User: The target is the putative type IV secretion lipoprotein VirB7: MKKILMYLVATIALAGCATRQISADQAQPVPTDRVFAFNTAGDGASGQLVVTRDVGAVGGACPLALYIDGTLAAHLRRGESVTLTVPAGSRIVSASFAGKGLCKWGDESAHRREISHMVTAGNKTSIRLALAHDGLIQVSPTAF

The starting binder is a nanobody: EVQLVESGGGLVQAGGSLRLSCVASGINIEGYLMAWYRQPPGNERDWVATIAGSRTYYADSVKGRFTVSRDNAKNTLYLQMNSLEPEDTATYYCWDFANDIWGQGTLVTVSS

Predicted starting complex, target first:
């Protein structure tokens, strides 16, 4: 009983995001006019990458720009998900704020975040995009 | 509900200084991304400065002259404006990134 409470405290400390995760099947699909690349497979080995942006109010005025190896793939608003067909191997998945004026404060390096992510041919892997109150974008693998 | 109220604007001669305040209510702004924007007469709203956690960012036009800061005890965002130029004449707004809330603005007029 006391051990369960200690585990919950540790879990709460790891949940520093101000937004809430949803699964891709609960999210709205990114409309086709906001998917710019990786719509279909090329000739090489590829896997599916599912990218889902959290729900919640934080940063809701600002779309997130999603990049795969530096190529703009999509713009995600809160509660949206996109499925991309991406070359297999180690890919750099990055996100930054998109949009005009309001969302273009500072330079892009002030808010861009990225990770290395393994895409396995013929498999589906998932990425979560989350936001904190300080404008920090989190890009992380997820089972959902 | 979140509210932001700016104050401290006024008329100042070129070379002078002003300190703007933005008092927040309904949230604790400690650590939050907060920003100052300004709208010159007849122009679009331009980004001025941002504070996010302990980090600060400035538009090139104000770097070295303006300083953004916050006082967590007063839940207040500040913009210290030094070496003011006539081009700094604008209505200044504070912005809460998390909730997309703006204040009503405070007018700064810099005379030559």
């Amino acid at each position: 009983m006391k051990k369960i409470l200690m585990y919950l405290v540790a879990t709460i400390a790891l949940a520093g995001c101000a937004t809430r995760q949803i699964s891709a099947d609960q999210a709205q699909p990114v409309p086709t006019d906001r998917v710019f690349a990786f719509n279909t497979a090329g000739d090489g080995a590829s896997g599916q990458l599912v990218v889902t942006r959290d729900v919640g109010a934080v940063g809701g005025a600002c779309p997130l720009a999603l990049y795969i190896d530096g190529t703009l793939a999509a713009h995600l608003r809160r509660g949206e998900s996109v499925t991309l067909t991406v070359p297999a191997g180690s890919r750099i998945v990055s996100a930054s704020f998109a949009g005009k004026g309001l969302c273009k404060w500072g330079d892009e390096s002030a808010h861009r975040r990225e990770i290395s992510h393994m895409v396995t041919a013929g498999n589906k892997t998932s990425i979560r995009l989350a936001l904190a109150h300080d404008g920090l974008i989190q890009v992380s693998p997820t089972a959902f | 509900e979140v509210q932001l109220v700016e104050s401290g604007g006024g008329l100042v001669q070129a070379g002078g200084s002003l300190r703007l305040s933005c008092v927040a209510s309904g949230i604790n702004i400690e650590g939050y991304l907060m920003a100052w924007y300004r709208q010159p007469p007849g122009n679009e709203r331009d980004w001025v400065a941002t504070i996010a956690g302990s980090r600060t960012y400035y538009a090139d036009s104000v770097k070295g002259r303006f300083t953004v800061s916050r006082d967590n005890a007063k839940n207040t965002l500040y913009l210290q404006m030094n070496s003011l130029e006539p081009e700094d004449t604008a209505t200044y707004y504070c912005w809460d990134f998390a909730n997309d809330i703006w204040g009503q603005g405070t007018l700064v007029t810099v005379s030559s």

How does it sit?

Advisor: Structures and outcomes here are all computed, not measured, and numbering runs sequentially along each chain. The binder's CDR1 meets target His133 and Asp134, while CDR3 lies against the loop around target Gly59. Framework and CDR residues together flank target Leu102 and Trp105.

User: Binder Thr50 packs against target Trp105, and Asp100 against target Ala61. How does T50N+D100N alter recognition?

Advisor: Predicted recognition improves, making this the best design so far. Asn50 still meets Trp105, while Asn100 only grazes target Ala61 and Leu102. Binder Tyr37 gains a hydrogen bond to Trp105; binder Ala98 reaches target His133 but loses its backbone bond to target Gly59. Removing a charge beside nonpolar residues may help, though neither mutation is isolated.

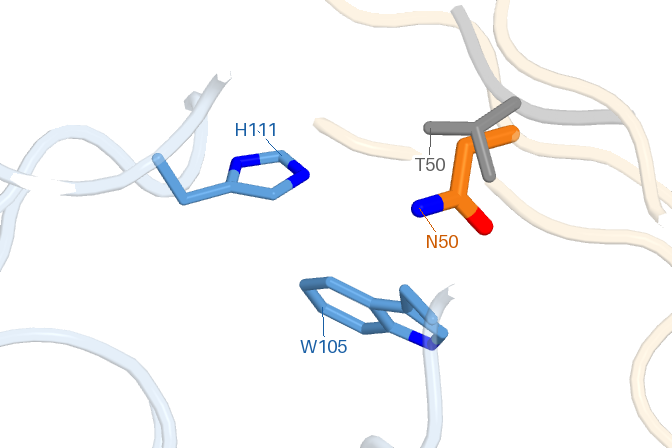
T50N near target Trp105 and His111, with the old side chain gray, the new orange and the target blue. The close-ups each come from a single predicted structure, whose polar contacts are dashed; the text goes by what most predictions agree on, which may be fewer bonds.

User: Binder Gly31 brushes target Asp134. Leu33 packs against target Trp105 and Asp134 and bonds backbone to backbone with His133. Does G31Q+L33N bind better?

Advisor: No, predicted binding is far worse, and no reliable pose emerges. A polar Asn33 may cover the tryptophan poorly, but Gln31 could also contribute.

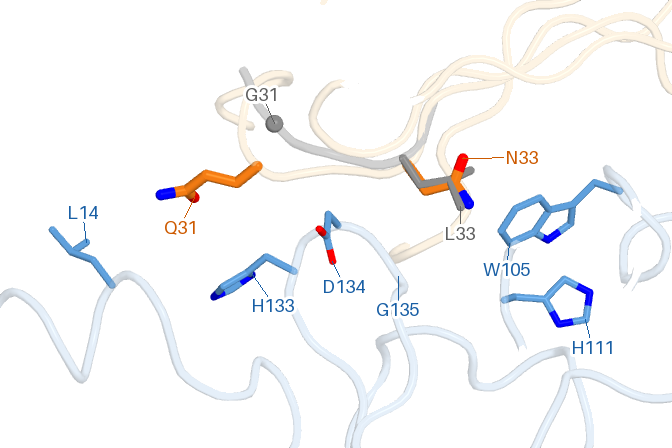
G31Q+L33N near target Trp105, His133 and Asp134.

User: Binder Asn99 has no lasting target contact. Is N99Y a gain-of-binding variant?

Advisor: Yes, it gains predicted binding and becomes the best design so far. Tyr99 packs against target Ala57, Val58 and His133 and hydrogen-bonds to that histidine. Binder Ala98 also recovers its bond to target Gly59. The ring probably bridges surfaces that asparagine could not reach.

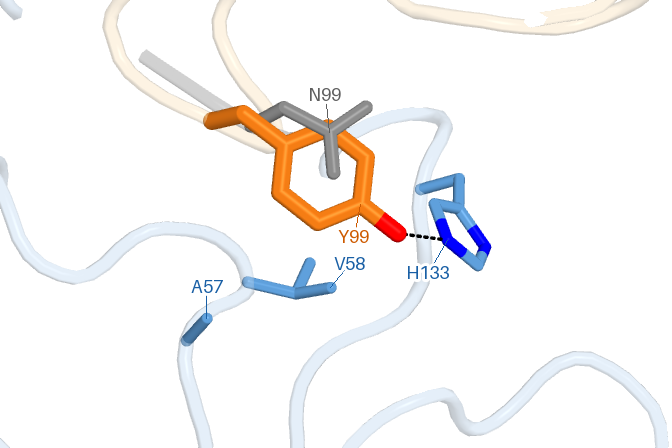
N99Y with target Ala57, Val58 and His133.

User: Binder Leu33 lies against target Trp105, and binder Phe97 nestles among target Gly59, Cys62, Phe97, Trp105, Leu131, His133 and Gly135. What does L33K+F97P do to recognition?

Advisor: It worsens greatly in the prediction, leaving no dependable pose. Lysine brings charge to a nonpolar contact, while proline removes a ring and constrains the backbone. Either could be responsible.

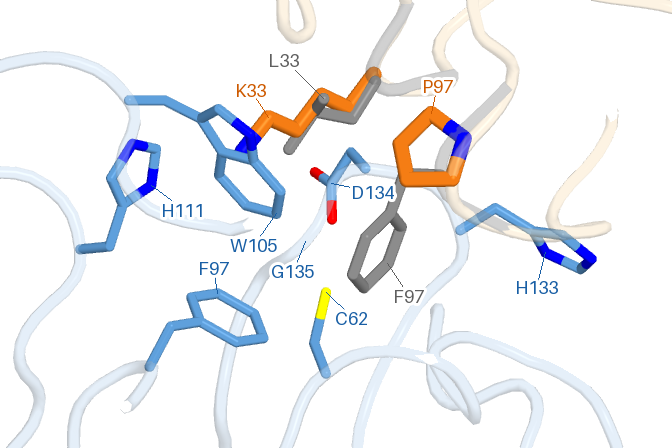
L33K+F97P overlaid on the earlier pose, near target Cys62, Phe97 and Trp105.

User: Binder Trp95 packs against target Leu102 and Trp105. Does W95F improve binding?

Advisor: No, computed binding falls sharply, and the placement becomes uncertain. Aromatic character alone seems insufficient; tryptophan's larger ring system may be needed to span both residues.

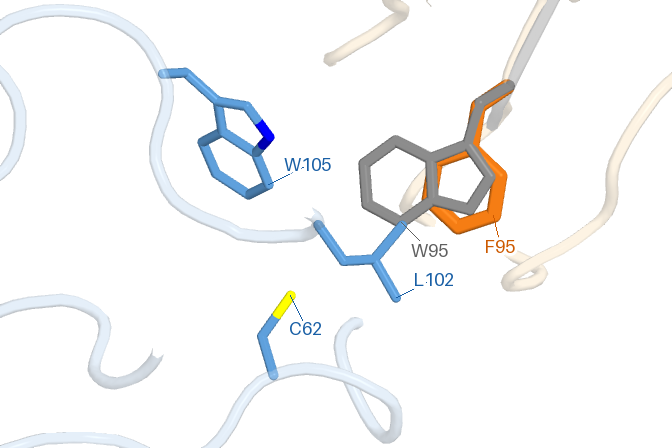
W95F overlaid on the earlier pose, with target Cys62, Leu102 and Trp105.

User: Binder Leu33 touches target Trp105 and Asp134, and Tyr57 touches target Ala110 and His111. Does L33G+Y57F count as a gain?

Advisor: No, it loses a great deal of predicted binding. Gly33 keeps the backbone bond to target His133 but none of the packing, and Phe57 retains only Ala110. Backbone bonding apparently cannot replace leucine's side chain, although Phe57 may share the blame.

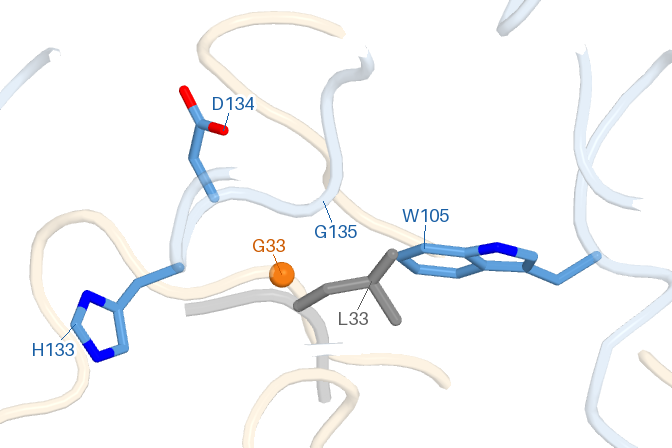
L33G with target Trp105, His133, Asp134 and Gly135.

User: With binder Tyr57 against target Ala110 and His111, and binder Phe97 in its pocket by target Cys62, how does Y57F+F97S change recognition?

Advisor: Predicted recognition is much poorer, with no trustworthy pose. Small, polar serine would leave that pocket largely empty, the likelier cause, though Y57F is not separated from it.

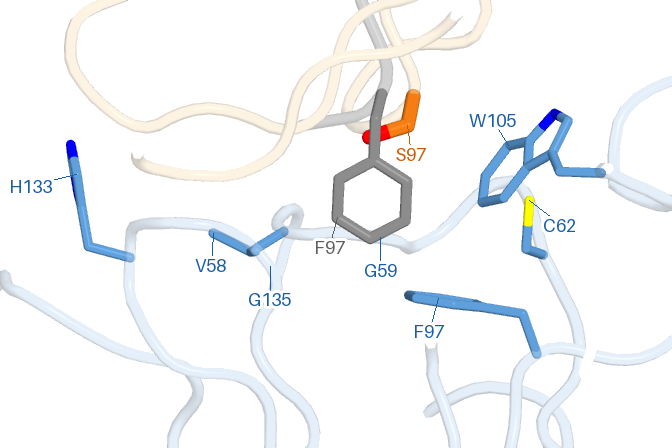
F97S near target Gly59, Cys62, Phe97 and Trp105.

User: Binder Ser54 makes no consistent target contact. Does S54T bind better?

Advisor: No, predicted binding stays about the same, so the mutation is not kept. Thr54 makes no steady contact either, so its extra methyl presumably has nothing to meet.

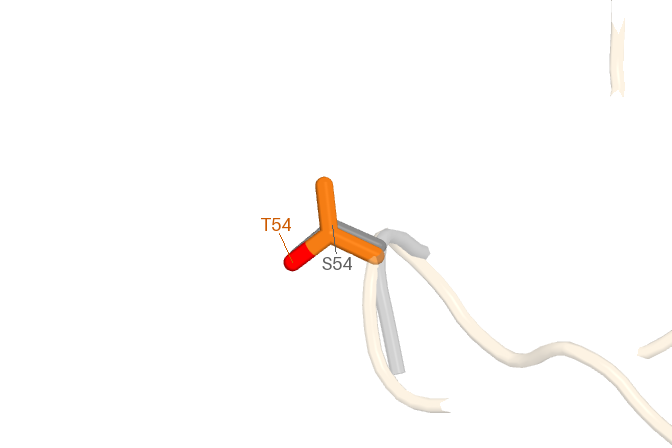
S54T, with no target residue near enough to draw.

User: Binder Asn50 rests on target Trp105, which also lines binder Phe97's pocket. Should N50L+F97L be considered a gain?

Advisor: No, the predicted loss is large. Leu50 still meets Trp105. Leu97 keeps target Gly59, Cys62 and Trp105 but loses target Phe97, Leu131, His133 and Gly135, and binder Ala98's backbone bond disappears. Leucine seems too small for the pocket, though Leu50 may also matter.

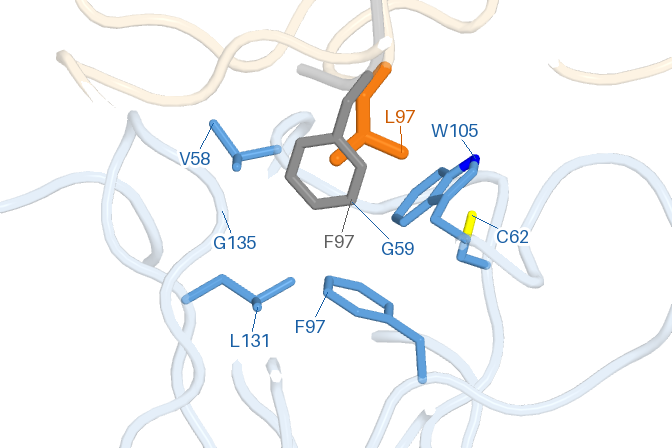
F97L among target Cys62, Phe97, Trp105 and Leu131.

User: Binder Asn100 now packs against target Ala61. How does N100A affect recognition?

Advisor: Predicted recognition worsens. Ala100 hardly reaches Ala61. Binder Tyr37 loses its bond to target Trp105, and binder Trp95 and Phe97 lose target Leu102 and Leu131, respectively. Asparagine may help hold its neighbours in place.

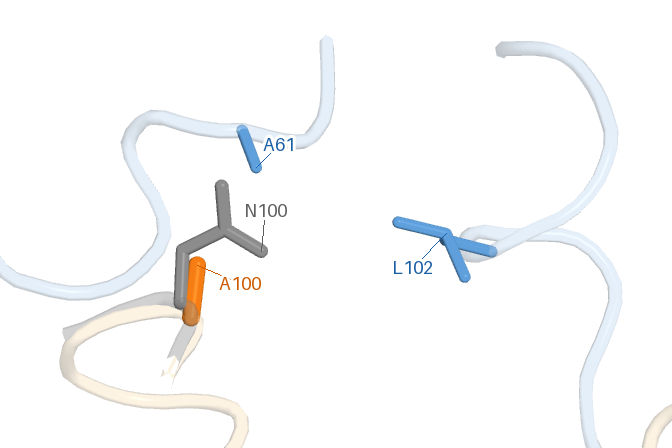
N100A with target Ala61 and Leu102.

User: Binder Leu33 and Trp95 both touch target Trp105, and Trp95 also meets target Leu102. Does L33T+W95Y strengthen binding?

Advisor: No, modelled binding is far weaker, with no settled pose. Both side chains become smaller and more polar, which plausibly uncovers Trp105, but their effects cannot be separated.

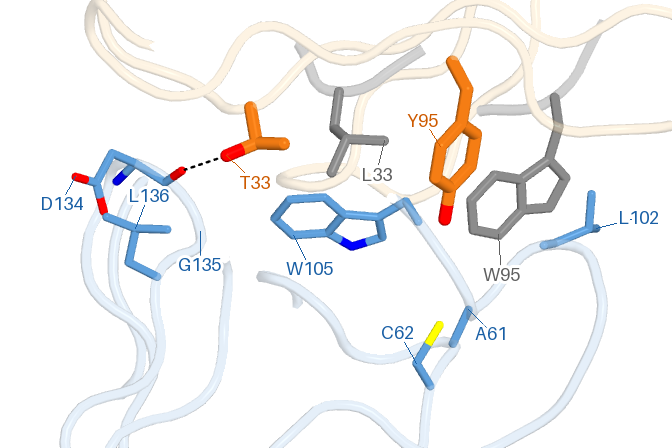
L33T+W95Y near target Leu102, Trp105 and Asp134.

User: Is L33I a gain, where binder Leu33 packs against target Trp105 and Asp134?

Advisor: No, predicted binding drops steeply, and no convincing pose remains. Isoleucine matches leucine in size and greasiness but branches nearer the backbone, so exact shape appears to matter.

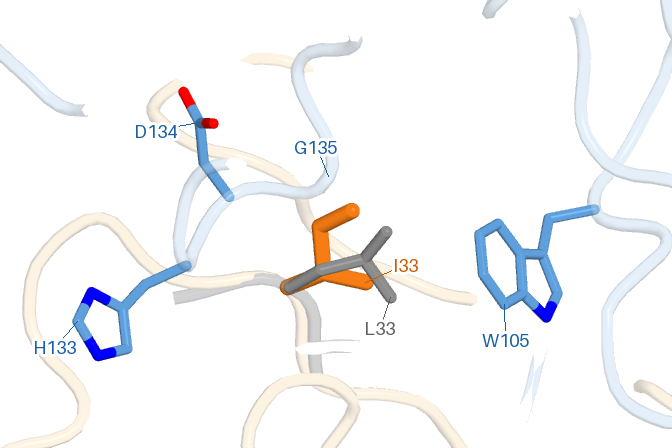
L33I overlaid on the earlier pose, near target Trp105, His133 and Asp134.

User: Binder Tyr32 packs against and hydrogen-bonds to target His133, next to binder Leu33 on target Trp105. How does Y32D+L33Y alter recognition?

Advisor: It is predicted to worsen greatly. Asp32 keeps a hydrogen bond but loses the packing. Tyr33 adds a bond to Trp105 and touches target Gly135, yet binder Tyr37, Trp95 and Phe97 all lose Trp105. The bulkier ring may crowd them out, and losing Tyr32's ring could add to the cost.

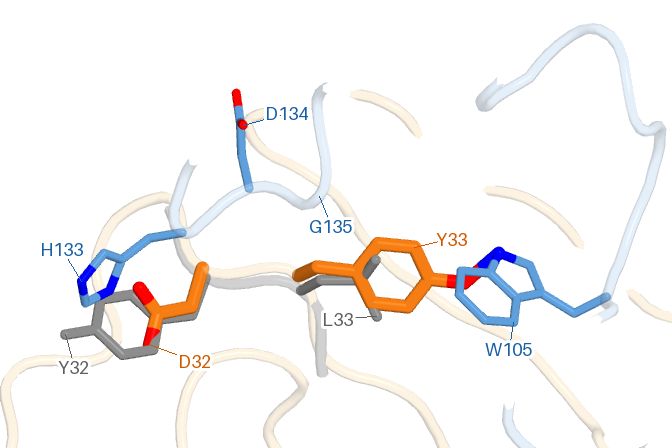
Y32D+L33Y with target Trp105, His133, Asp134 and Gly135.

User: Binder Trp95 covers target Leu102 and Trp105. Ala98 touches target Val58 and His133 and bonds to Gly59's backbone. Does W95E+A98G bind better?

Advisor: No, it is expected to bind far worse, and its pose is unreliable. Glutamate puts charge against nonpolar side chains, while glycine removes a methyl and may loosen CDR3. Either could hurt.

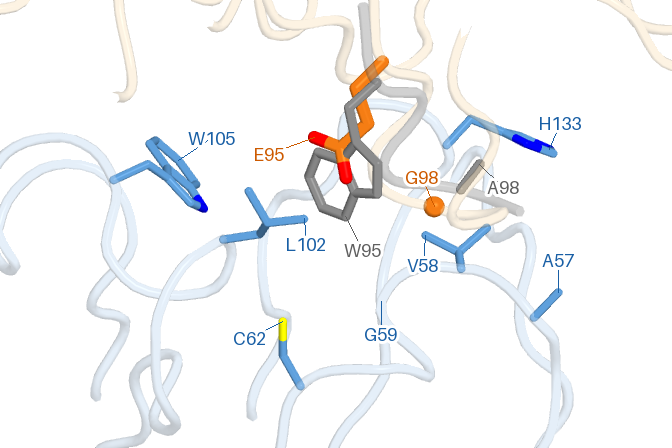
W95E+A98G near target Val58, Gly59, Leu102 and Trp105.

User: Binder Tyr32 meets target His133, and Leu33 meets target Trp105 and Asp134. Is Y32K+L33K a gain-of-binding variant?

Advisor: No, it suffers a large predicted loss, with no credible pose. Despite the acidic Asp134 nearby, flexible, charged lysines probably cannot replace this pair's shaped packing.

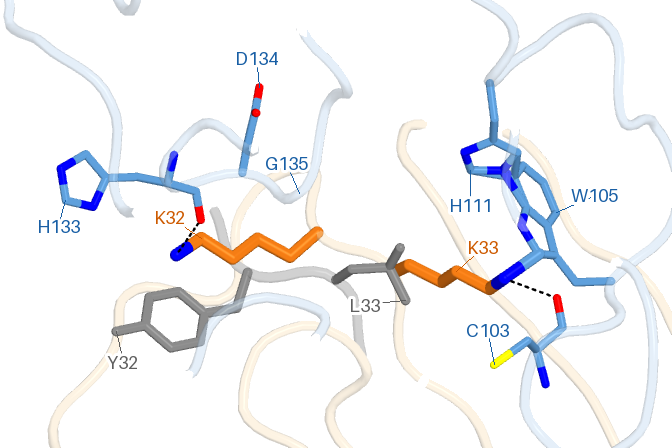
Y32K+L33K near target Trp105, His133 and Asp134.

User: Binder Gly31 skims target Asp134, and Thr56 has no steady contact. How does G31H+T56L change recognition?

Advisor: Predicted recognition improves, and this becomes the best design so far. His31 only brushes target His133 and Asp134, and Leu56 makes no lasting contact. Binder Ala52 gains packing on Asp134, while binder Tyr32 loses its bond to His133 and Trp47 loses target Gly106. These contacts do not clearly explain the gain or credit either mutation.

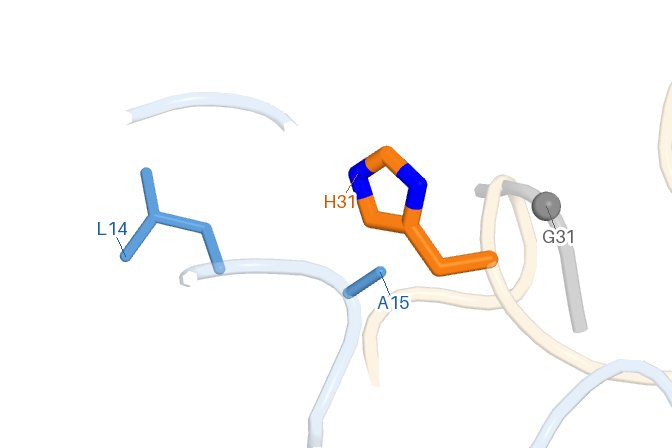
G31H near target Leu14 and Ala15, with the old binder overlaid on the new pose.

User: Binder Tyr99 packs against target Ala57, Val58 and His133 and hydrogen-bonds to the histidine. Does Y99N improve binding?

Advisor: No, predicted binding is worse. Asn99 holds none of those contacts, and binder Ala52 loses target Asp134. This reversal supports the idea that tyrosine bridges the two target loops.

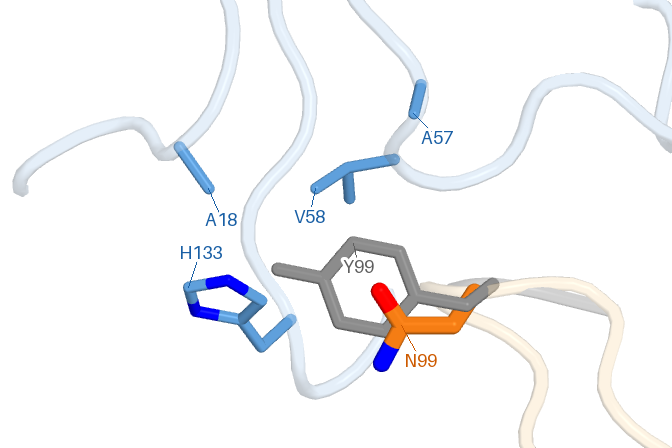
Y99N with target Ala57, Val58 and His133.

User: Which design is best overall?

Advisor: The one carrying G31H+T50N+T56L+N99Y+D100N, predicted to bind far better than the start, with a confidently modelled interface: EVQLVESGGGLVQAGGSLRLSCVASGINIEHYLMAWYRQPPGNERDWVANIAGSRLYYADSVKGRFTVSRDNAKNTLYLQMNSLEPEDTATYYCWDFAYNIWGQGTLVTVSS

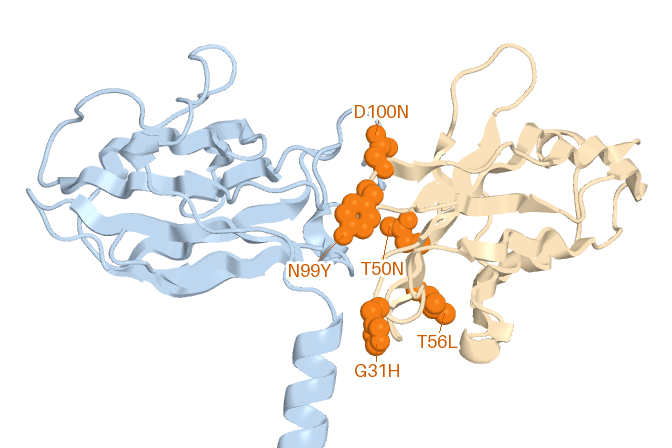
The final complex, with the target pale blue, the binder pale orange and the changed side chains as orange spheres.

User: What does this target want from a binder?

Advisor: The predictions favor closely fitted nonpolar packing around target Trp105 and Leu102. Binder Leu33 and Trp95 appear central, since even isoleucine and phenylalanine, respectively, fare badly. Binder Phe97 seems to need its ring to fill the pocket by target Cys62, Phe97 and Leu131, though it changes only in paired mutations.

Around that core, they favor binder Tyr99 spanning target Val58 and His133, and asparagine over alanine at binder position 100. The modelled interface also has binder Tyr32 on His133, Tyr37 bonding to target Leu102 and Trp105, Ala98 bonding to target Gly59, and Arg55 forming a salt bridge with target Asp134. Asn50, His31 and Leu56 come with improved designs, but their individual worth is unknown.

The predictions argue against shrinking, reshaping or charging the side chains at binder positions 33, 95 and 97, and against adding a hydrogen bond at the expense of the packing around target Trp105.